# Fitting a minibinder to the helical face of an NTPase-associated domain

The site posed a problem of mixed chemistry. One target helix offered alanines, serines and greasy side chains, while a neighboring helix set methionine and phenylalanine beside several lysines. A binder had to cover the nonpolar surface and accommodate the charges next to it.

The target was the NACHT-NTPase and P-loop NTPases N-terminal domain-containing protein from Pleosporales, possibly a single domain of it: MEALSGVASGMAVASLSIQLIDSIETIKTFVRNVKDAQQELERLVDLLERLEALLEDVRALMERQTSLQSEHFPMPSMTIFKCLKSCEKTLEPLHAIVDKYTPAPSKVGTRMDKLKTGLRFSLKAKDVKDFETRIEREIGFLHASLGANCGAIL

The starting design was a three-helix minibinder of 68 residues: SARKEFKIFFMYLKRYAKGGYDEEFLKRKLRELLEMNLEEAESEEEAEEYRKLYKKYLKKLEEVFKNQ

Predicted starting complex, target first:
Amino acid sequence: MEALSGVASGMAVASLSIQLIDSIETIKTFVRNVKDAQQELERLVDLLERLEALLEDVRALMERQTSLQSEHFPMPSMTIFKCLKSCEKTLEPLHAIVDKYTPAPSKVGTRMDKLKTGLRFSLKAKDVKDFETRIEREIGFLHASLGANCGAIL
Amino acid sequence: SARKEFKIFFMYLKRYAKGGYDEEFLKRKLRELLEMNLEEAESEEEAEEYRKLYKKYLKKLEEVFKNQ
Repeated sequence: MEALSGVASGMAVASLSIQLIDSIETIKTFVRNVKDAQQELERLVDLLERLEALLEDVRALMERQTSLQSEHFPMPSMTIFKCLKSCEKTLEPLHAIVDKYTPAPSKVGTRMDKLKTGLRFSLKAKDVKDFETRIEREIGFLHASLGANCGAIL
Repeated sequence: SARKEFKIFFMYLKRYAKGGYDEEFLKRKLRELLEMNLEEAESEEEAEEYRKLYKKYLKKLEEVFKNQ
């Protein structure tokens, strides 16, 4: 109920978390289908999976709060929403690359499209490292934000 | 994206409408989503996109209640 000056809507946080989880799954599915890229992108996928797990924790907490009308569960701060927006901006360029090179859903696994995707997905190793660094930073921010929120309860 | 954020949020609004929450409450929640995104918007273009999406989904929400 707070004055919106530092308090976020649990429903908005939950829905944004779902959006980010969906984006991560799309990216992971693409990466798993890129021919000969598994070793080069292994850390990126691992970091995405770690971020996804945190986002699922956020989503579950916010849905529980909303469902229970959580008198015993503190409302989330805008800090969590800001962290989720930062995650969105970090994932956006990667998702855009995936959308550009993803074949139509009815053609999942076509041999020619996979080869072209692998050829067209020619990110420099520096660019992959940049994504990994940014995602690792987002994991740290979100984890700290969740810890601070839970610590306020304790 | 802004479009996907509002689309997913509207799915929540429809679920709550089926659960018996009234139109004024849900309109307030949609307004809160707009205000939170405007606070985080980094450009006039981004803010304007949020306002357009808000207007679009406000109309859709009103349509949900007209079909009662």

All structures and shifts in binding came from computation, and none was checked by experiment. Each variant was built on the best design so far, called the working design, and compared with it. Changes always refer to binder residues.

## The central helix and the lysine edge

Introducing F9->M + Y12->N greatly decreased predicted affinity. Both rings projected from the binder's first helix, F9 onto target M11, A12 and S15, and Y12 onto target M11, A14, S15 and I18, with a hydrogen bond to target E63. The variant had no reliable bound structure, perhaps because it gave up so much aromatic surface.

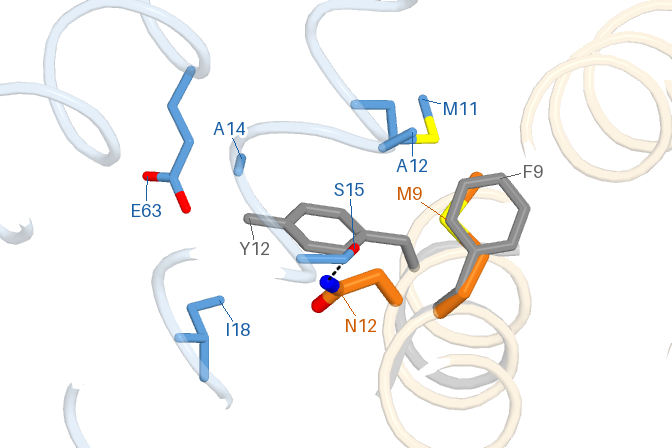
F9->M + Y12->N near target M11, S15 and E63, with old side chains gray, new ones orange and target residues blue. Each close-up shows one of several predicted models, with close polar atoms joined by dashes; only those that persist from model to model count as bonds in the text.

A2->G + Y50->M was predicted to reduce affinity sharply, and again no dependable pose emerged. Binder A2 had only grazed target E88, whereas Y50, on the third helix, had hydrogen-bonded to target K85. Methionine lacks the hydroxyl for that bond, and glycine can loosen a helix, so either could have contributed.

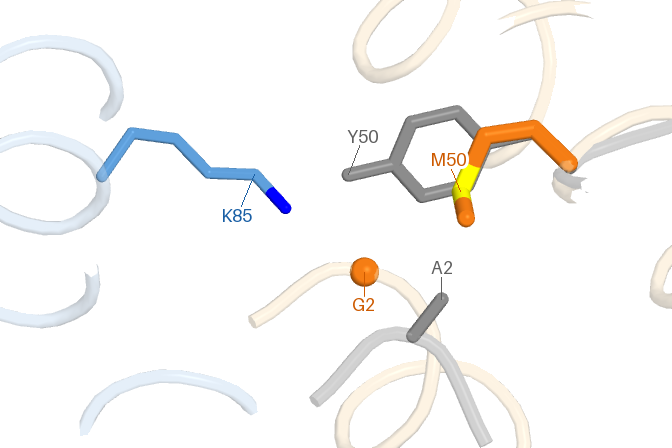
A2->G + Y50->M near target K85, laid onto the earlier design's pose.

Our model estimated that E5->Q + K29->Y boosted binding, and this became the working design. Binder E5 had formed a salt bridge with target K85 but also lay near the like-charged target E88. Neutral glutamine shed both interactions, kept contact with target L16 and a backbone hydrogen bond to target Q19, and added target S15. On the second helix, K29 had touched only target M11, while tyrosine also covered target V7 and A8. Less repulsion and broader nonpolar packing were both plausible reasons.

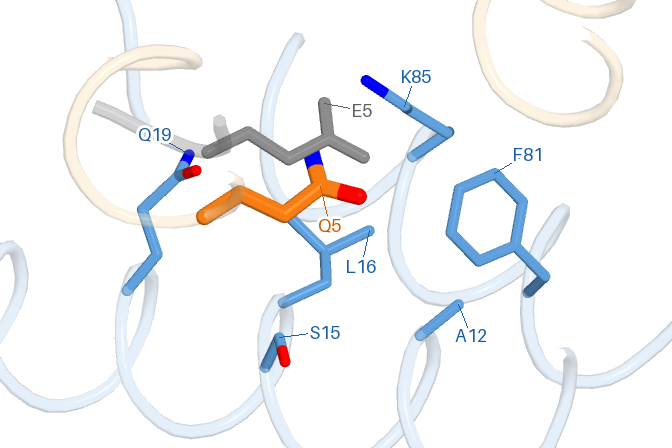
E5->Q near target S15, L16, Q19 and K85.

## The scaffold and the charged rim

Introducing G19->Q + F25->I + F65->Y increased predicted affinity, and all three were carried forward. These positions, one in each binder helix, had no lasting target contact before or after, so the contacts did not explain the gain. Glutamine favors helices more than glycine does and may have steadied the fold.

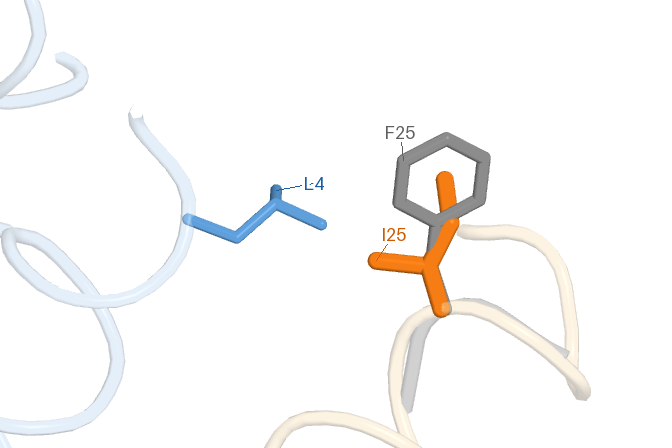
F25->I near target L4.

Q5->R + E40->D was predicted to reduce affinity. Arginine formed a salt bridge with target E88 but brought positive charge close to target K85. Binder E40, on the second helix, had lain across target M78, F81, K82 and K85, and the shorter aspartate reached only K85. The new salt bridge apparently did not repay the repulsion or the lost packing.

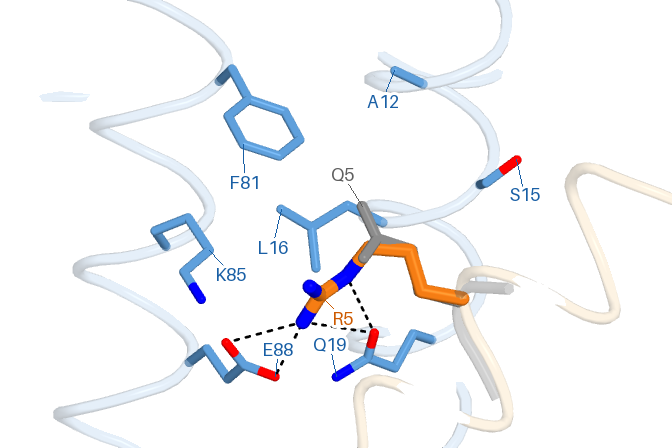
Q5->R near target Q19, K85 and E88.

Our model estimated that K4->P + E40->Q + E42->D left binding about the same, so they were not adopted. Proline lost K4's salt bridge to target D22, while D42, in a loop, gained one to target K89. Glutamine kept all four packing partners of E40, suggesting that length mattered more than charge at binder position 40.

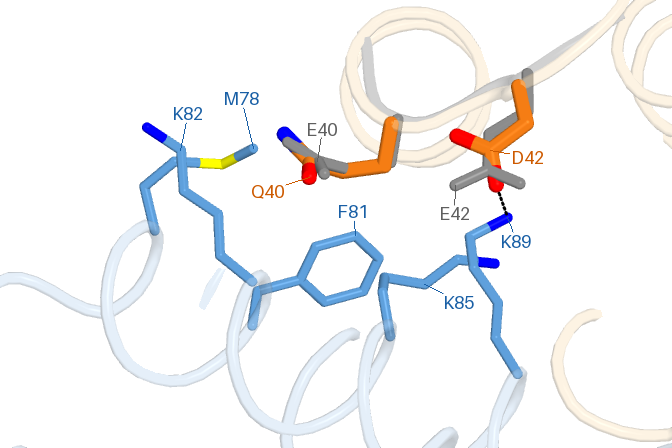
E40->Q + E42->D near target M78, F81, K82, K85 and K89.

## Around the target's methionines and K85

Introducing F10->E + Y16->F + M36->F greatly decreased predicted affinity, leaving no trustworthy pose. Binder F10 had made no regular target contact, Y16 had rested on target M11, and M36 had fitted among target S9, A12, M78 and F81. A rigid ring might not fit where flexible methionine did, though the new charge at position 10 could also have disturbed the fold.

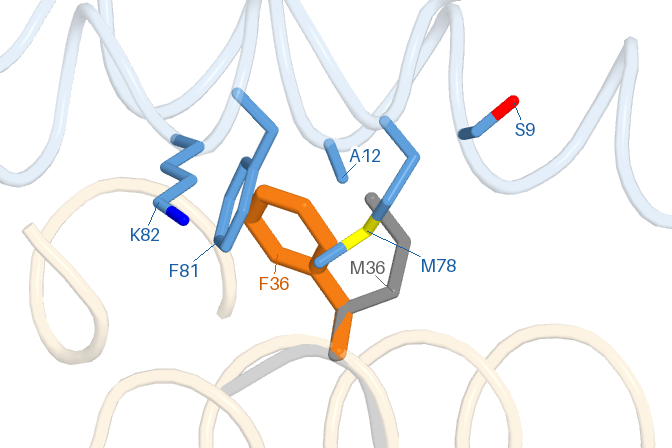
M36->F near target S9, A12, M78 and F81, laid onto the earlier design's pose.

N37->Q + Y50->I was predicted to reduce affinity substantially. Both original residues had hydrogen-bonded to target K85. Glutamine kept its bond, but isoleucine lost contact with the target, and binder L33 slipped off target A12. This pointed toward the tyrosine, although the longer side chain at position 37 could also have shifted the fit.

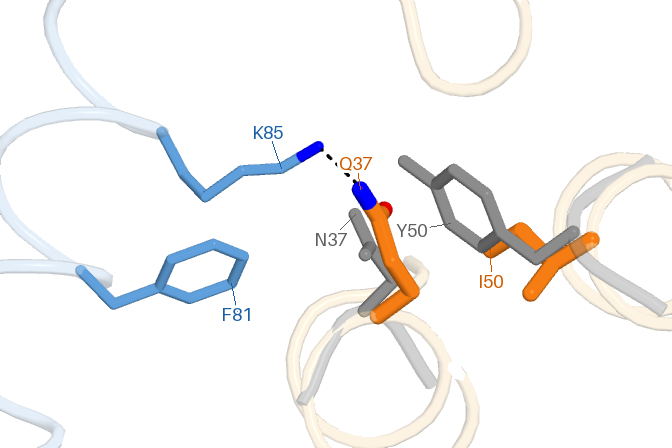
N37->Q + Y50->I near target F81 and K85.

Our model estimated that S1->R + Y12->Q + N37->H markedly diminished binding. Binder position 1 remained peripheral, and histidine kept the bond to target K85 while adding packing on it and target F81. Q12, however, retained only target M11, losing A14, S15 and the hydrogen bond to E63. The missing ring seemed the likeliest cause.

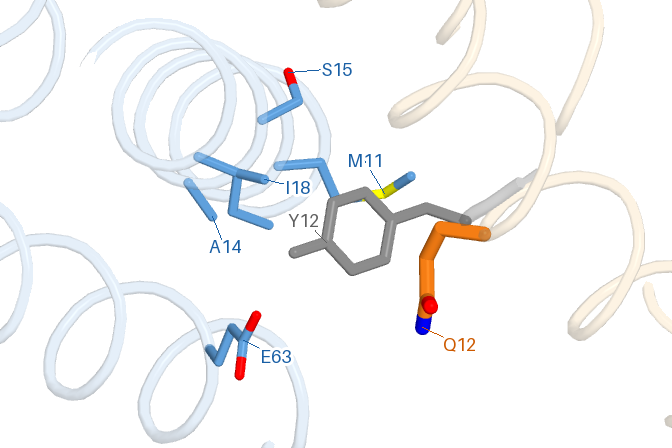
Y12->Q near target M11, A14, S15 and E63.

Introducing E42->Y + E46->W left predicted affinity essentially unchanged, and the working design stood. Tyrosine kept contact with target K89, packed against target K85 and hydrogen-bonded to the backbone of target K85 and S86. Tryptophan, on the third helix, traded a salt bridge to target K89 for contact with target E88. Binder E39 and E40 both left target M78, so gains and losses may have canceled.

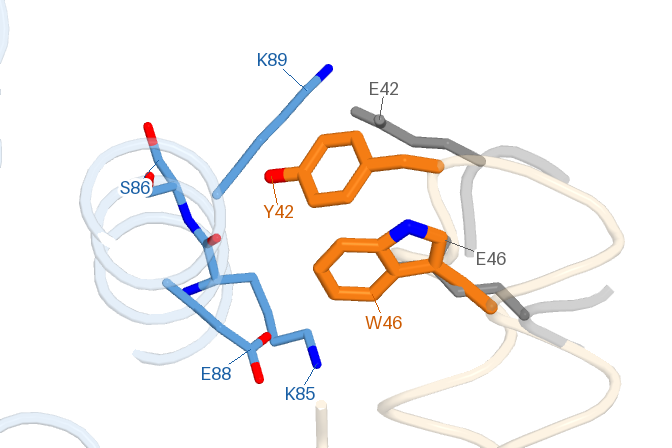
E42->Y + E46->W near target K85, S86, E88 and K89.

L33->K + E42->D + Y50->H was predicted to reduce affinity severely. Lysine, charged where leucine had been nonpolar, hardly reached target A12. Histidine lost Y50's bond to target K85, and binder N37 lost its own. D42 paired with target K89, as it had in an earlier neutral variant, which cast more suspicion on the other two changes.

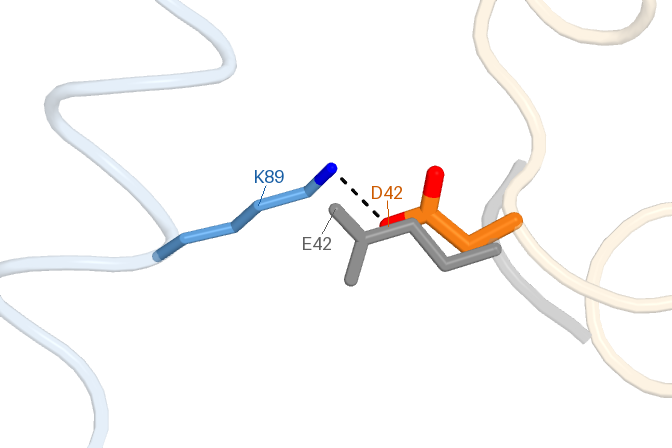
E42->D near target K89.

## Along the binder's first helix

Our model estimated that I8->L + Y16->T diminished binding. Leucine touched target S15 and I18 just as isoleucine had, but threonine scarcely reached target M11. Losing the ring's cover over that methionine was a plausible cost, although leucine's different shape could have mattered too.

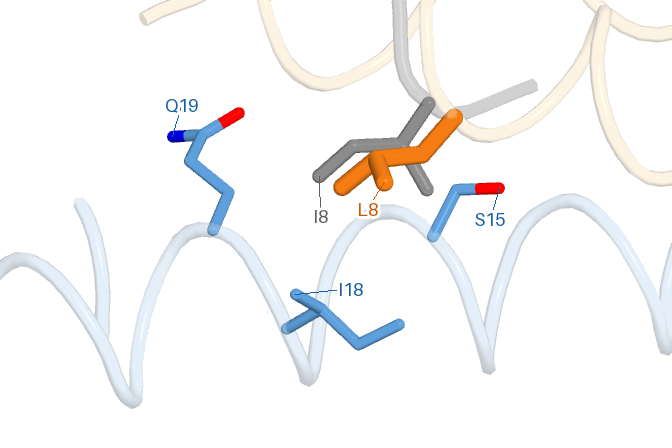
I8->L near target S15, I18 and Q19.

Introducing F9->W + R28->H + N37->D greatly decreased predicted affinity. Tryptophan kept target M11 but lost target A12 and the backbone hydrogen bond to target S15, and binder Q5 lost contacts too, as though the larger ring had displaced the helix. D37 no longer bonded to target K85, despite its complementary charge. Binder position 28 had no steady target contact in either form.

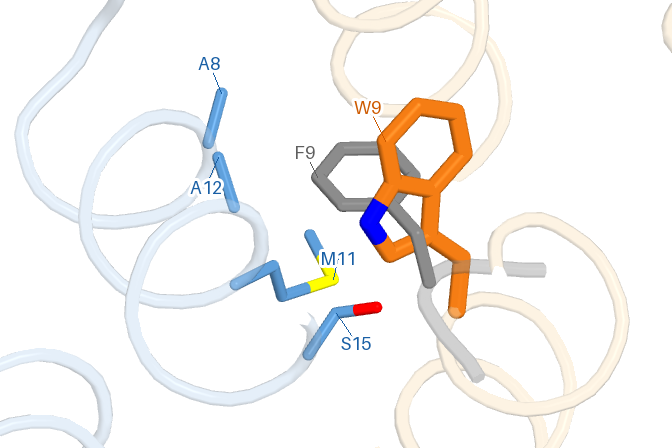
F9->W near target A8, M11, A12 and S15.

Q5->S + E39->I was predicted to preserve affinity, and neither was kept. Serine lost target F81 but held target S15 and L16 and added a hydrogen bond to target Q19. Isoleucine, on the second helix, kept target M78 and also reached target M1. A smaller neutral residue thus seemed acceptable at binder position 5, at least in this pairing.

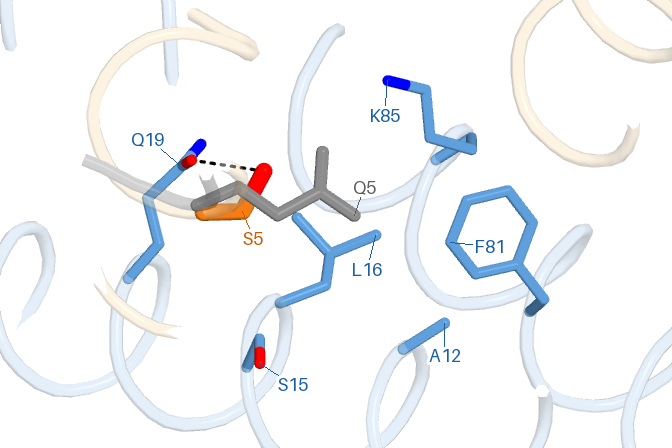
Q5->S near target S15, L16, Q19 and F81.

Our model estimated that S1->G + I8->L diminished binding. Binder position 1 barely met the target either way, and leucine again kept target S15 and I18. Binder Q5 lost its backbone hydrogen bond to target Q19, hinting at a shift near the helix's start that could not be assigned to either change.

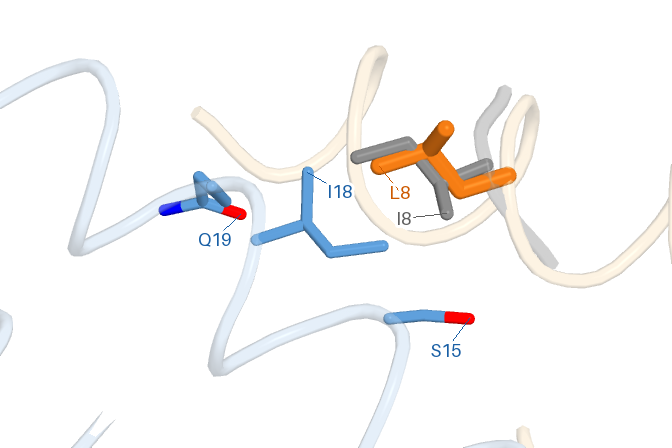
I8->L near target S15, I18 and Q19.

Introducing A2->P + K4->R decreased predicted affinity. Arginine reproduced lysine's packing on target Q19 and salt bridge to target D22, while proline lost alanine's faint contacts with target Q19 and E88. Binder Q5's backbone bond to target Q19 disappeared here as well, possibly because proline altered the first turn.

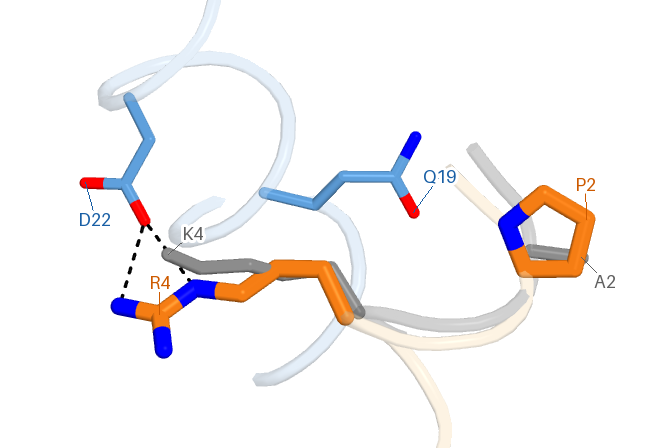
A2->P + K4->R near target Q19 and D22.

## Where the two binding helices met the target

A2->E + I8->L + E32->I was predicted to preserve affinity, and the working design was retained. Binder E2 only brushed target Q19, leucine added that residue to its contacts, and I32 kept target A8 but lost target S5. Binder R3 gained a salt bridge to target E88. Any cost of I8->L was evidently small or offset here.

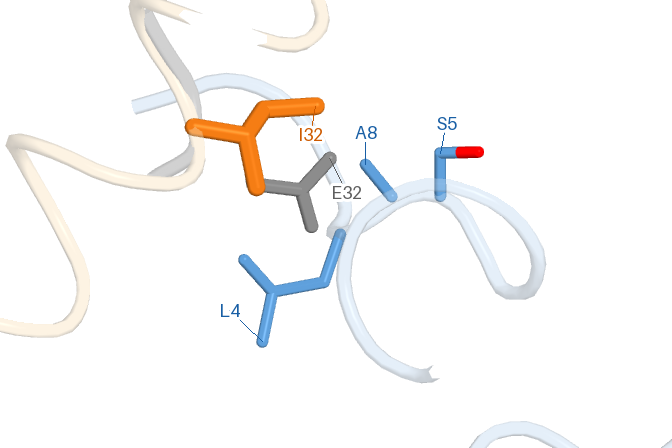
E32->I near target L4, S5 and A8.

Our model estimated that Y12->A + E40->D + E42->A strongly diminished binding. A12 in the binder kept only a trace of contact with target M11, D40 again reached only target K85, and A42 left target K89. Shortening all three side chains probably uncovered too much of the site.

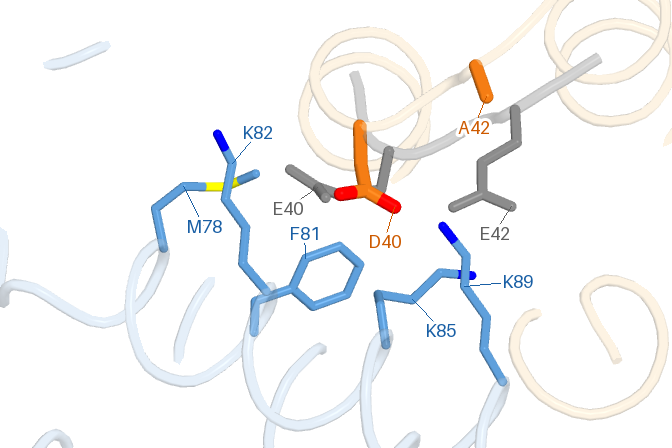
E40->D + E42->A near target M78, F81, K82, K85 and K89.

Introducing F9->N + Y29->H + E32->D decreased predicted affinity. Asparagine added a hydrogen bond to target S15 but lost target A12. Histidine bonded to target S9 but lost target V7 and A8, and aspartate left target S5 and A8. The new hydrogen bonds appeared to be poor payment for that packing.

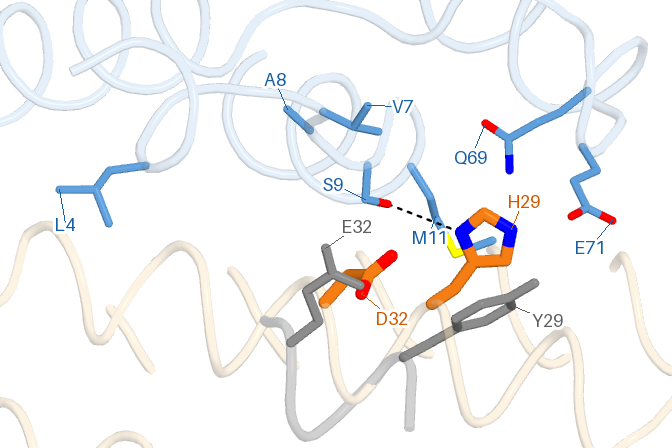
Y29->H + E32->D near target V7, A8, S9 and M11.

## What the target asked of a binder

The best design carried E5->Q + K29->Y + G19->Q + F25->I + F65->Y. It had a confidently modelled interface and was predicted to bind far better than the start.

Its sequence was: SARKQFKIFFMYLKRYAKQGYDEEILKRYLRELLEMNLEEAESEEEAEEYRKLYKKYLKKLEEVYKNQ

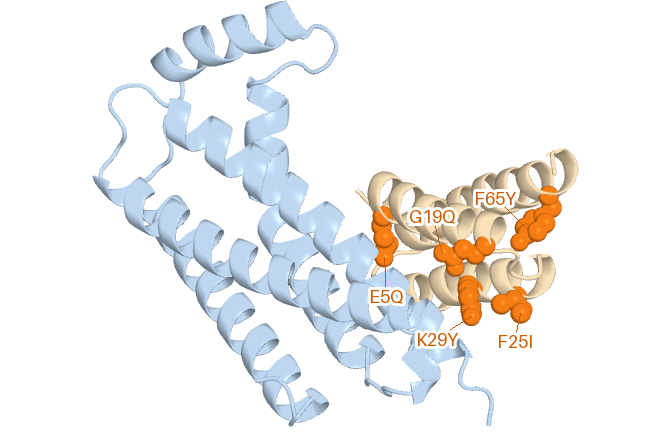
The final complex, with the target pale blue, the binder pale orange and side chains that differ from the start as orange spheres.

Because changes always came in groups, each preference remained an inference. The predictions favored aromatic cover around target M11 from binder F9, Y12, Y16 and Y29, with Y12 also reaching target E63. Binder I8, L33 and M36 supplied nonpolar packing beside those rings.

Around target K85, the predictions favored hydrogen bonds from binder N37 and Y50, a neutral polar residue at position 5, and glutamate or glutamine at position 40, long enough to reach target M78 and F81. Binder positions 4, 39, 42 and 46 were more accommodating.

The predictions argued against shrinking the central rings, adding bulk at binder positions 9 or 36, placing charge against target A12, and giving up close packing for an extra hydrogen bond or salt bridge.